# Substitutions in a minibinder against a Schizosaccharomyces high-mobility group protein

The target is the high-mobility group non-histone chromatin protein from Schizosaccharomyces.

Target sequence: MPRAPKSSKKKDPNAPKRNMSAFMFFSIANREKVKTENPDASFGAIGSLLGKKWKELTGDKRAPYEERAREDKDRYERERSDYDNKIINDAKKNAEKEESEEKND

Starting minibinder sequence: QDPLKPASTVMIVYDEDDPDNPQALFQSADNPGLDPKVGEVEIENGVLTLYDYDTDEEYEYDLSDYSIESLEDYYFDDPDYSIRIYTLTLYDN

Structure prediction before any mutation:
């Protein structure tokens, strides 16, 4: 058996995925380039190199990643609000049954 | 299947403006040419938990089962970005 510390833990499937930061989008987009530019870098060093490149990036070069992050944050905040409302409404379902109009903001 | 088998790397990104939401890029050493997986990460009581956004599955790794190389490296860029990066490399014992 592999040393598989794997245990099947169910994350709440209704909980929204957290938003990703601009740096996360940058990291995803640039990891391969950083590895290619630094073929001798250890796995441990790649993260440090990504952080360094991000810090050196000018503001306009960060803008595509910042836009994606803002859009994803807006997505997360709306999904989180819906999720929180669902939790509250489910807690109240013992008292009454709602119709299908689950309005929300 | 197991995203961290065998020796694998987890690059944890911690945004100090959202401290309860650490996220990670993680990659198995078996697949070094593939894109890393992206997800959420938690370390608690010696257990590393990864939630893989692609598969919606959660994996737990008892860190006592591994030899671990860690590198804490972080950058505070400016008032808009306070980011810390931690990298863990896990080796089979």
């Amino acid at each position: 058996m592999p040393r598989a510390p794997k245990s099947s833990k169910k994350k709440d499937p209704n909980a929204p995925k957290r938003n990703m930061s601009a740096f996360m989008f940058f990291s995803i987009a640039n990891r391969e380039k950083v590895k290619t530019e630094n073929p001798d870098a250890s796995f441990g060093a790649i993260g440090s190199l990504l952080g360094k490149k991000w810090k050196e990036l000018t503001g306009d070069k960060r803008a595509p990643y910042e836009e994606r992050a803002r859009e994803d944050k807006d997505r997360y905040e709306r999904e989180r609000s819906d999720y929180d409302n669902k939790i509250i409404n489910d807690a109240k379902k013992n008292a009454e049954k709602e119709e299908s109009e689950e309005k929300n903001d | 299947q197991d995203p961290l088998k065998p020796a694998s790397t987890v690059m944890i990104v911690y945004d100090e403006d959202d401290p309860d939401n650490p996220q990670a890029l993680f990659q198995s050493a078996d697949n070094p040419g593939l894109d890393p997986k992206v997800g959420e990460v938690e370390i608690e009581n010696g257990v590393l938990t990864l939630y893989d956004y692609d598969t919606d599955e959660e994996y737990e790794y008892d860190l006592s089962d591994y030899s671990i190389e860690s590198l804490e490296d972080y950058y505070f860029d400016d008032p808009d970005y306070s980011i810390r990066i931690y990298t863990l490399t896990l080796y089979d014992n």

Every structure and effect reported here comes from a computational prediction of the interface, not from measurement.

(1) The binder variant Asp56Ser/Asp62Gln/Ile83Leu ranks about level with the starting design, which remains the baseline. On binder strand 5, Asp56 forms a salt bridge with target Lys17, whereas the neutral serine only grazes target Lys10. Position 62 has no stable contact in either form, and Leu83, like the isoleucine it replaces, rests against target Phe23. The salt bridge appears dispensable.

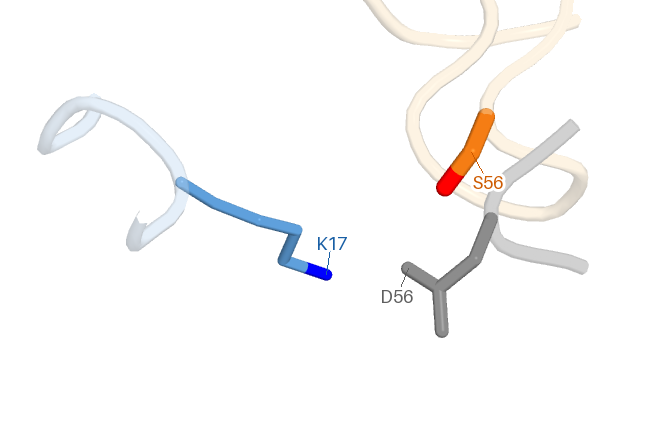
Asp56Ser is shown with target Lys17, the old side chain in gray, the new one in orange and the target residue in blue. Here and below, any dashes link polar atoms that lie close in one sampled model; the text counts only contacts that most of the models share.

(2) Lys5Glu/Asp56Asn has a neutral predicted effect and is not kept. Asn56 exchanges the salt bridge to target Lys17 for a hydrogen bond, and its backbone pairs with that of target Lys11. Loop residue 5, previously without a lasting partner, now brushes target Arg3. The hydrogen bonds may offset the lost charge pair.

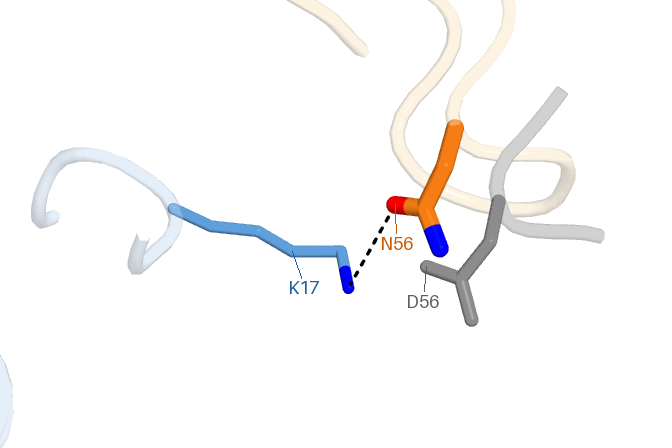
Asp56Asn is shown with target Lys17.

(3) Val13Thr/Glu60Arg/Ile83Leu leaves the ranking essentially unchanged, and the baseline stands. On strand 1, the more polar Thr13 keeps valine's contact with target Phe23 but not with Met24. Arg60 loses the hydrogen bonds to target Lys6 and Ser7, while Leu83 again meets Phe23. New contacts elsewhere, with target Ser21 and Ser48, may compensate.

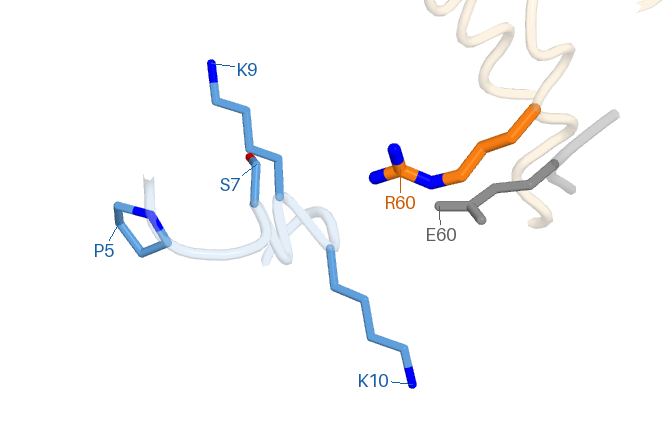
Glu60Arg is shown with target Pro5, Ser7, Lys9 and Lys10.

(4) With Gln23Arg/Asp77Pro, the design ranks much as before, and neither substitution is retained. On strand 2, Arg23 preserves glutamine's hydrogen bond to the target Asn19 backbone and its contact with Met24, but lies against target Arg18 instead of Met20. The preserved bond may explain why a positive charge is tolerated here. Loop residue Pro77 scarcely reaches target Lys55.

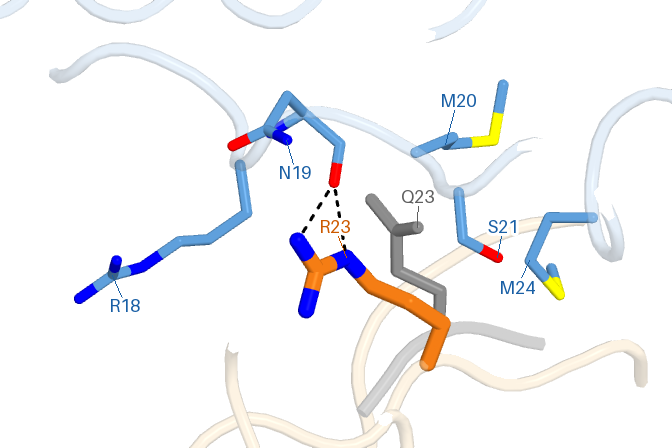
Gln23Arg is shown with target Arg18, Asn19, Met20, Ser21 and Met24.

(5) Val38Ala/Asp62Glu makes no appreciable predicted difference and is set aside. Loop residue Val38 sits against target Ile28, whereas the smaller alanine only skims Ile28 and Met24. Position 62 still lacks a stable partner. Close packing at position 38 seems to contribute little.

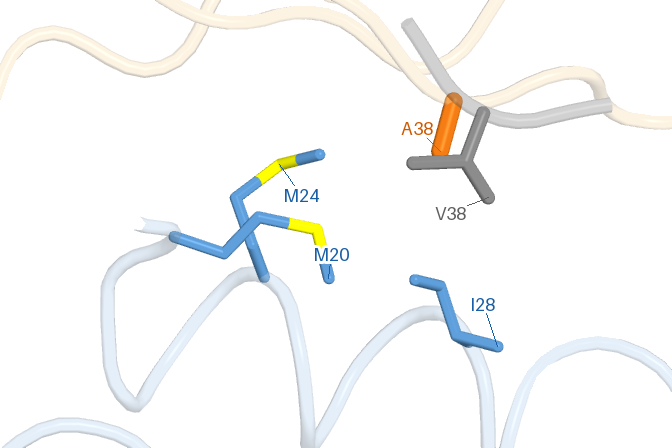
Val38Ala is shown with target Met20, Met24 and Ile28.

(6) Leu25Glu/Tyr81Trp ranks alongside the baseline and does not replace it. Leu25, on strand 2, covers target helix residues Met24, Ser27 and Ile28. Glutamate loses Ile28 but adds a hydrogen bond to Ser27 and a salt bridge with target Arg31, plausibly an even exchange. At loop position 81, tryptophan keeps the contact with target Trp54 and trades Glu66 for Lys55.

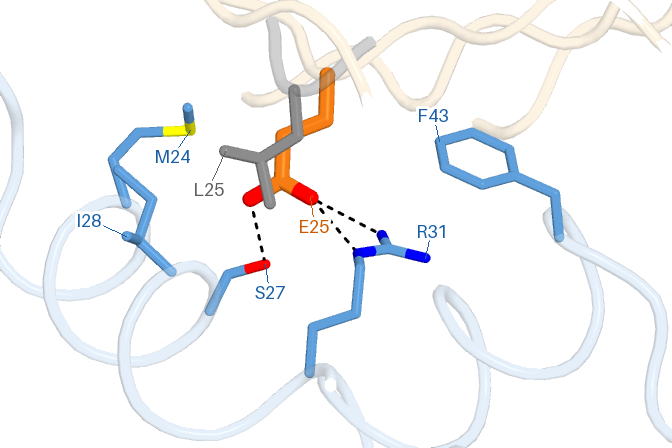
Leu25Glu is shown with target Met24, Ser27, Ile28, Arg31 and Phe43.

(7) Lys5Glu/Asp56Asn/Glu57Ile ranks better and becomes the baseline. Glu5 has no lasting contact, and Asn56, having lost the salt bridge, lies against target Lys10 and pairs with the Lys11 backbone. On strand 5, Ile57 lightly touches target Ser8, Lys9 and Lys10, where glutamate had no stable partner. Only Glu57Ile distinguishes this design from variant 2, so it accounts for the gain in this background. Such faint contacts explain little, but a β-branched residue may favor the extended conformation that pairs with the target backbone.

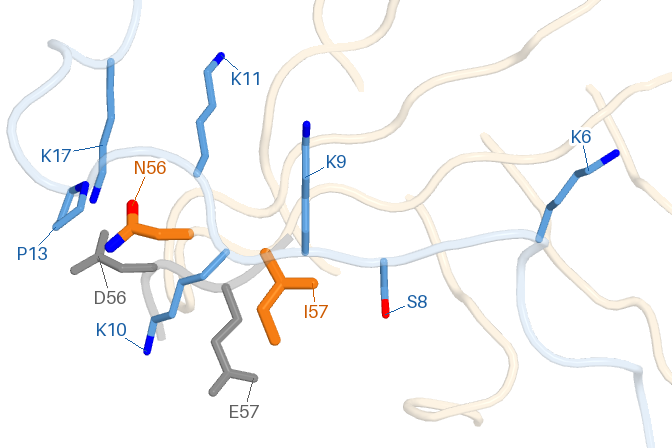
Asp56Asn and Glu57Ile are shown with target residues including Ser8, Lys9, Lys10, Lys11 and Lys17.

(8) The predicted effect of Ala29Ser/Ile57Glu is negative, so Ala29 and Ile57 stay. Loop position 29 loses a marginal contact with target Arg3, and restoring Glu57 removes the light contacts with target Ser8 through Lys10. This agrees with a preference for isoleucine at position 57, although Ala29Ser may share the cost.

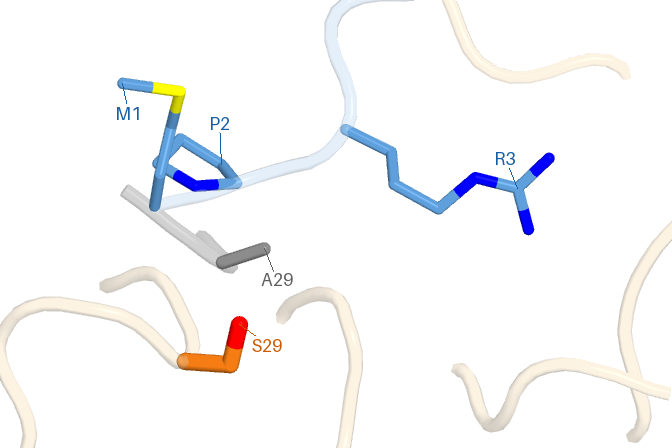
Ala29Ser is shown with target Met1, Pro2 and Arg3.

(9) Glu40Arg/Glu58Asp/Glu60Phe ranks worse and is discarded. Glu40, on strand 3, forms a salt bridge with target Lys11 and a hydrogen bond to the Arg18 backbone. Arginine loses both and brings its positive charge close to target Arg18. Asp58 and Phe60 retain backbone pairing with target Lys9 and Ser7, respectively, though the bond to Lys6 disappears. Repulsion at position 40 is a likely cause, but it is not tested alone.

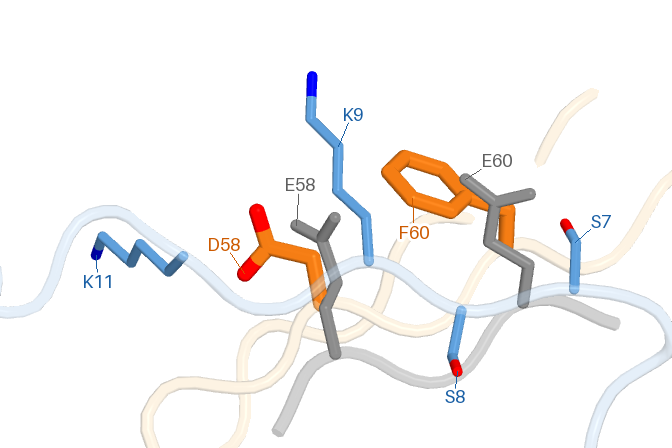
Glu60Phe and Glu58Asp are shown with target Ser7, Ser8, Lys9 and Lys11.

(10) Ala29Gln/Asp35Lys hardly moves the ranking, leaving the baseline in place. Gln29 grazes target Arg3, as alanine does, and also Ala4. Lys35 removes a close approach of like charges between binder loop residue Asp35 and target Glu32, but finds no stable partner. That repulsion may therefore be minor.

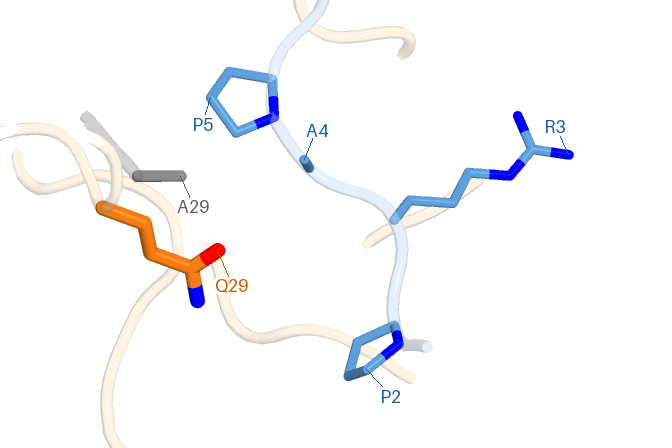
Ala29Gln is shown with target Pro2, Arg3, Ala4 and Pro5.

(11) For Thr9Ser/Ile85Ala the predicted effect is positive, and both substitutions are carried forward. Ser9, on strand 1, maintains the contact with target Phe43. On strand 7, Ala85 only just reaches target Phe23, against which isoleucine was packed. Binder Phe76 now meets that ring and binder Tyr74 meets target Ser48, although some contacts with target Asn19, Met20 and Met24 lapse. Smaller side chains may let the aromatic loop settle against the target helices, but the two contributions cannot be separated.

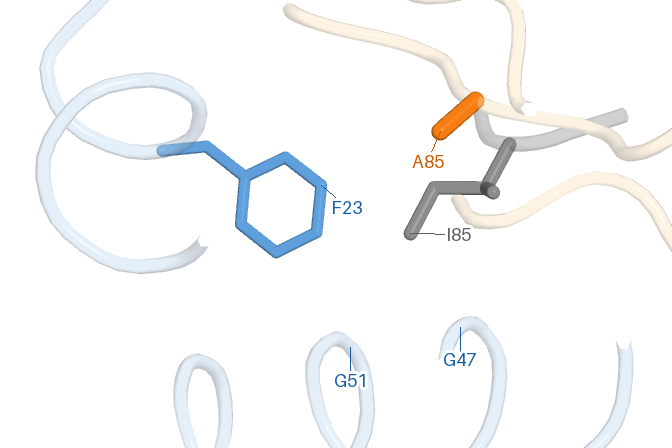
Ile85Ala is shown with target Phe23, Gly47 and Gly51.

(12) Val10Trp/Phe76Met/Asp78Glu ranks far worse and is dropped. Phe76 spans target Phe23 and Trp54, whereas methionine leaves Phe23 and lies on Trp54 and Lys55. Trp10 adds bulk to strand 1 while, like valine, only brushing target Phe43. Glu78 replaces a like-charge approach to target Glu66 with a salt bridge to Arg62, yet this does not rescue the design. Binder Glu40 also loses its bridge to target Lys11. Lost aromatic packing or poor accommodation of tryptophan could underlie the decline.

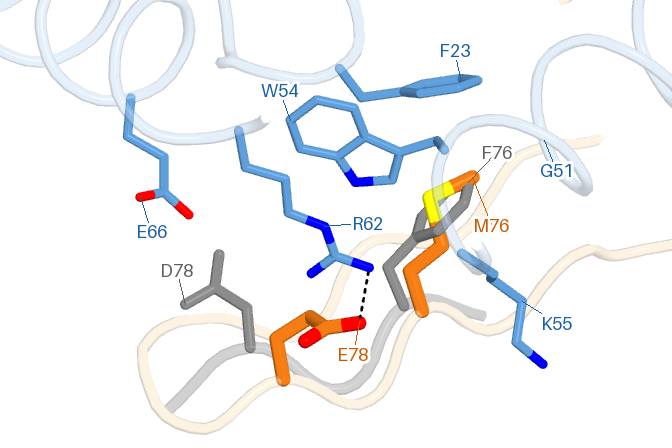
Phe76Met and Asp78Glu are shown with target Phe23, Gly51, Trp54, Lys55, Arg62 and Glu66.

(13) Phe26Met/Thr87Asp has a negative predicted effect and is not adopted. Thr87, on strand 7, lies against target Phe43 and Gly44, but aspartate holds neither, and Met26 loses phenylalanine's slight contact with Phe43. The binder also shifts on the target. A carboxylate is probably ill suited to this nonpolar patch, although the change at position 26 may also disturb the fit.

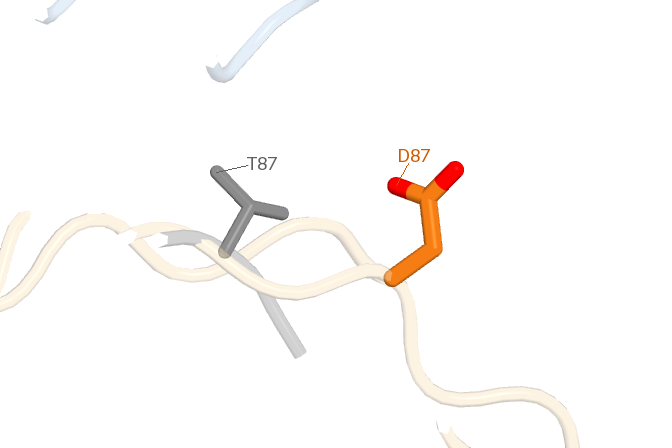
Thr87Asp is shown with the old binder superimposed on the new pose and no target residue near enough to draw.

(14) Asn21His/Phe76Tyr ranks on a par with the baseline, which is retained. Loop residue His21 reproduces asparagine's hydrogen bond and packing with target Arg18. Tyr76 leaves target Phe23 and Trp54 for Lys55, but binder Tyr75 takes up contact with Phe23, perhaps compensating. The bridge from binder Glu40 to target Lys11 is lost here too, so its loss need not lower the ranking.

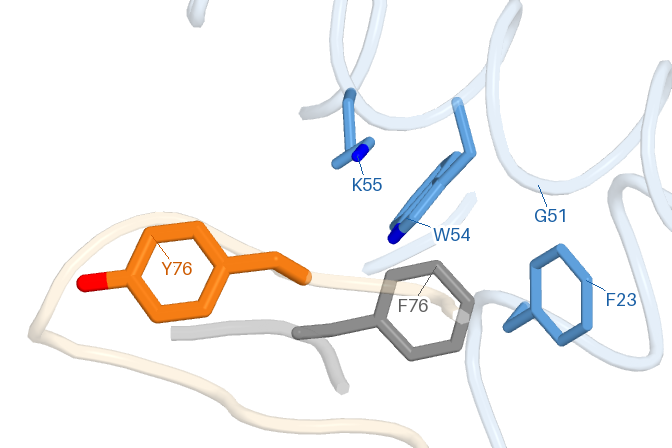
Phe76Tyr is shown with target Phe23, Gly51, Trp54 and Lys55.

(15) With Phe26Tyr/Glu44Gln the design ranks worse, and the baseline holds. On strand 2, either ring at position 26 merely grazes target Phe43. On strand 3, the neutral Gln44 loses glutamate's salt bridge with target Lys9, although binder Glu58 gains one to the same lysine. Contacts with target Lys11, Lys17 and Gly44 also change, and no single cause is evident.

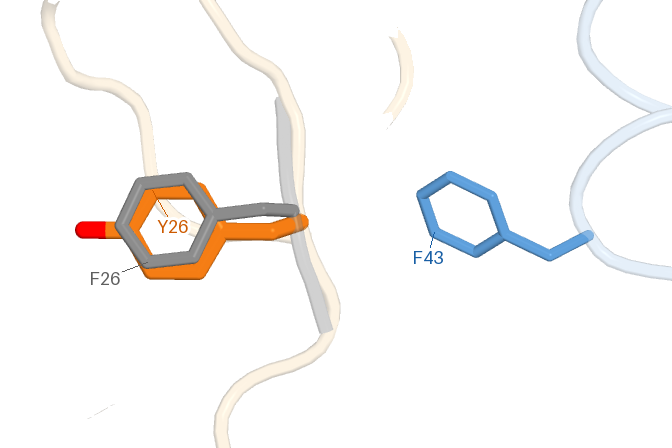
Phe26Tyr is shown with target Phe43.

(16) The predicted effect of Tyr51Gln/Tyr53Ala/Tyr59Met is negative, so all three tyrosines remain. Tyr51 on strand 4, Tyr53 in the following loop and Tyr59 on strand 5 lie against target Lys11, Lys17 and Pro5, respectively. Their replacements keep only a faint contact between Ala53 and Lys17, and the binder changes position. The rings probably provide broad surfaces for proline and the aliphatic part of lysine, though their individual roles are unresolved.

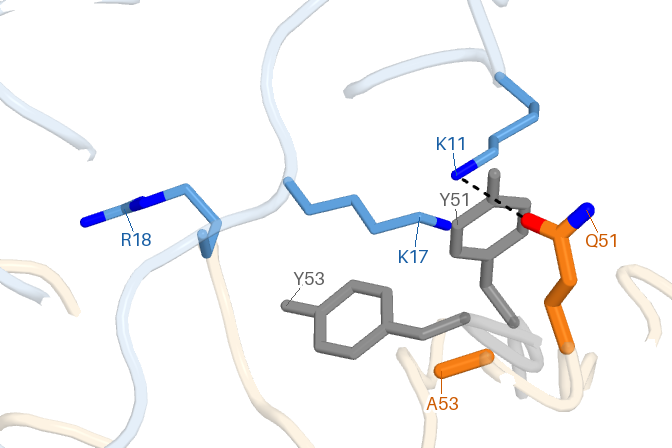
Tyr53Ala and Tyr51Gln are shown with target Lys11, Lys17 and Arg18.

(17) Gln23Asn/Tyr81Asp ranks better and is adopted. The shorter Asn23 hydrogen-bonds to the target backbone at Asn19 and Ser21 instead of Arg18 and Asn19, and contacts Met24 as well as Met20. Tyr81 only skims target Ala22 in the baseline, whereas Asp81 forms a salt bridge with target Arg62. Binder Tyr75 also gains contact with target Lys52. A closer amide fit, the new charge pair or both could explain the improvement.

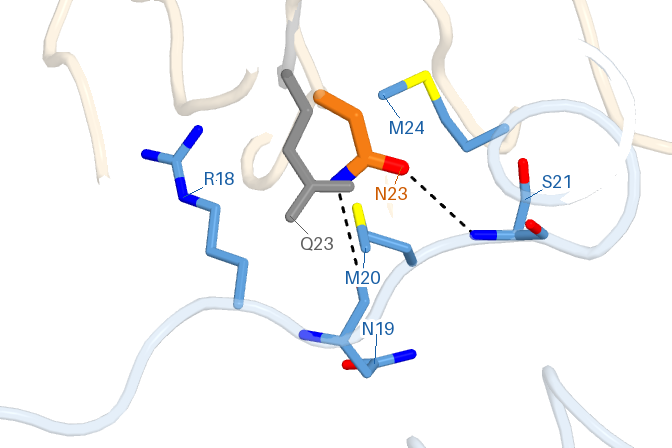
Gln23Asn is shown with target Arg18, Asn19, Met20, Ser21 and Met24.

The best design overall is variant 17, which carries Lys5Glu/Thr9Ser/Gln23Asn/Asp56Asn/Glu57Ile/Tyr81Asp/Ile85Ala. It ranks far better than the starting design, and its interface is predicted with confidence.

Final sequence: QDPLEPASSVMIVYDEDDPDNPNALFQSADNPGLDPKVGEVEIENGVLTLYDYDTNIEYEYDLSDYSIESLEDYYFDDPDDSIRAYTLTLYDN

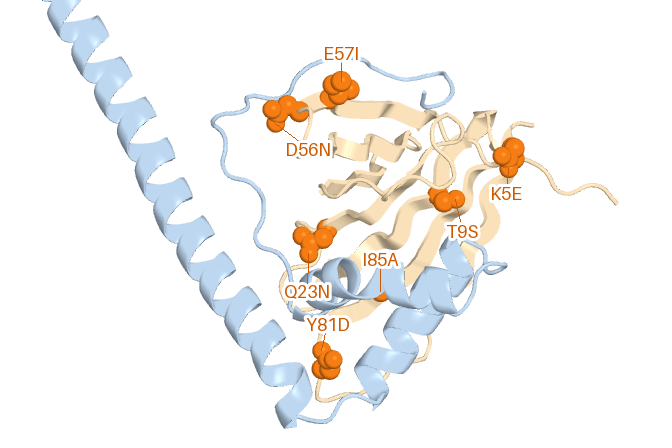
The final complex is shown with the target in pale blue, the binder in pale orange and the side chains that differ from the start as orange spheres.

Along the target's basic N-terminal stretch, the predictions favor a binder with acidic and aromatic side chains: Glu40 against target Lys11 and Arg18, and Tyr51 and Tyr53 against target Lys11 and Lys17. Isoleucine is preferred to glutamate at binder position 57, the only gain traced to a single substitution.

Against the target helices, the predictions favor mostly nonpolar packing, with binder Met11, Val13 and Phe76 around target Phe23, and binder Leu25 and Thr87 on target Phe43. Small residues at binder positions 9 and 85 are favored as a pair, as are a short amide at 23 that bonds to the target backbone and an aspartate at 81 that reaches target Arg62.

The predictions argue against a positive charge at binder position 40, a carboxylate at 87, removing the tyrosines at 51, 53 and 59 together, and combining a bulky residue at 10 with loss of the ring at 76. Replacing binder Phe26 or neutralizing Glu44 also accompanies worse rankings. Each of these cautions rests on variants with several substitutions.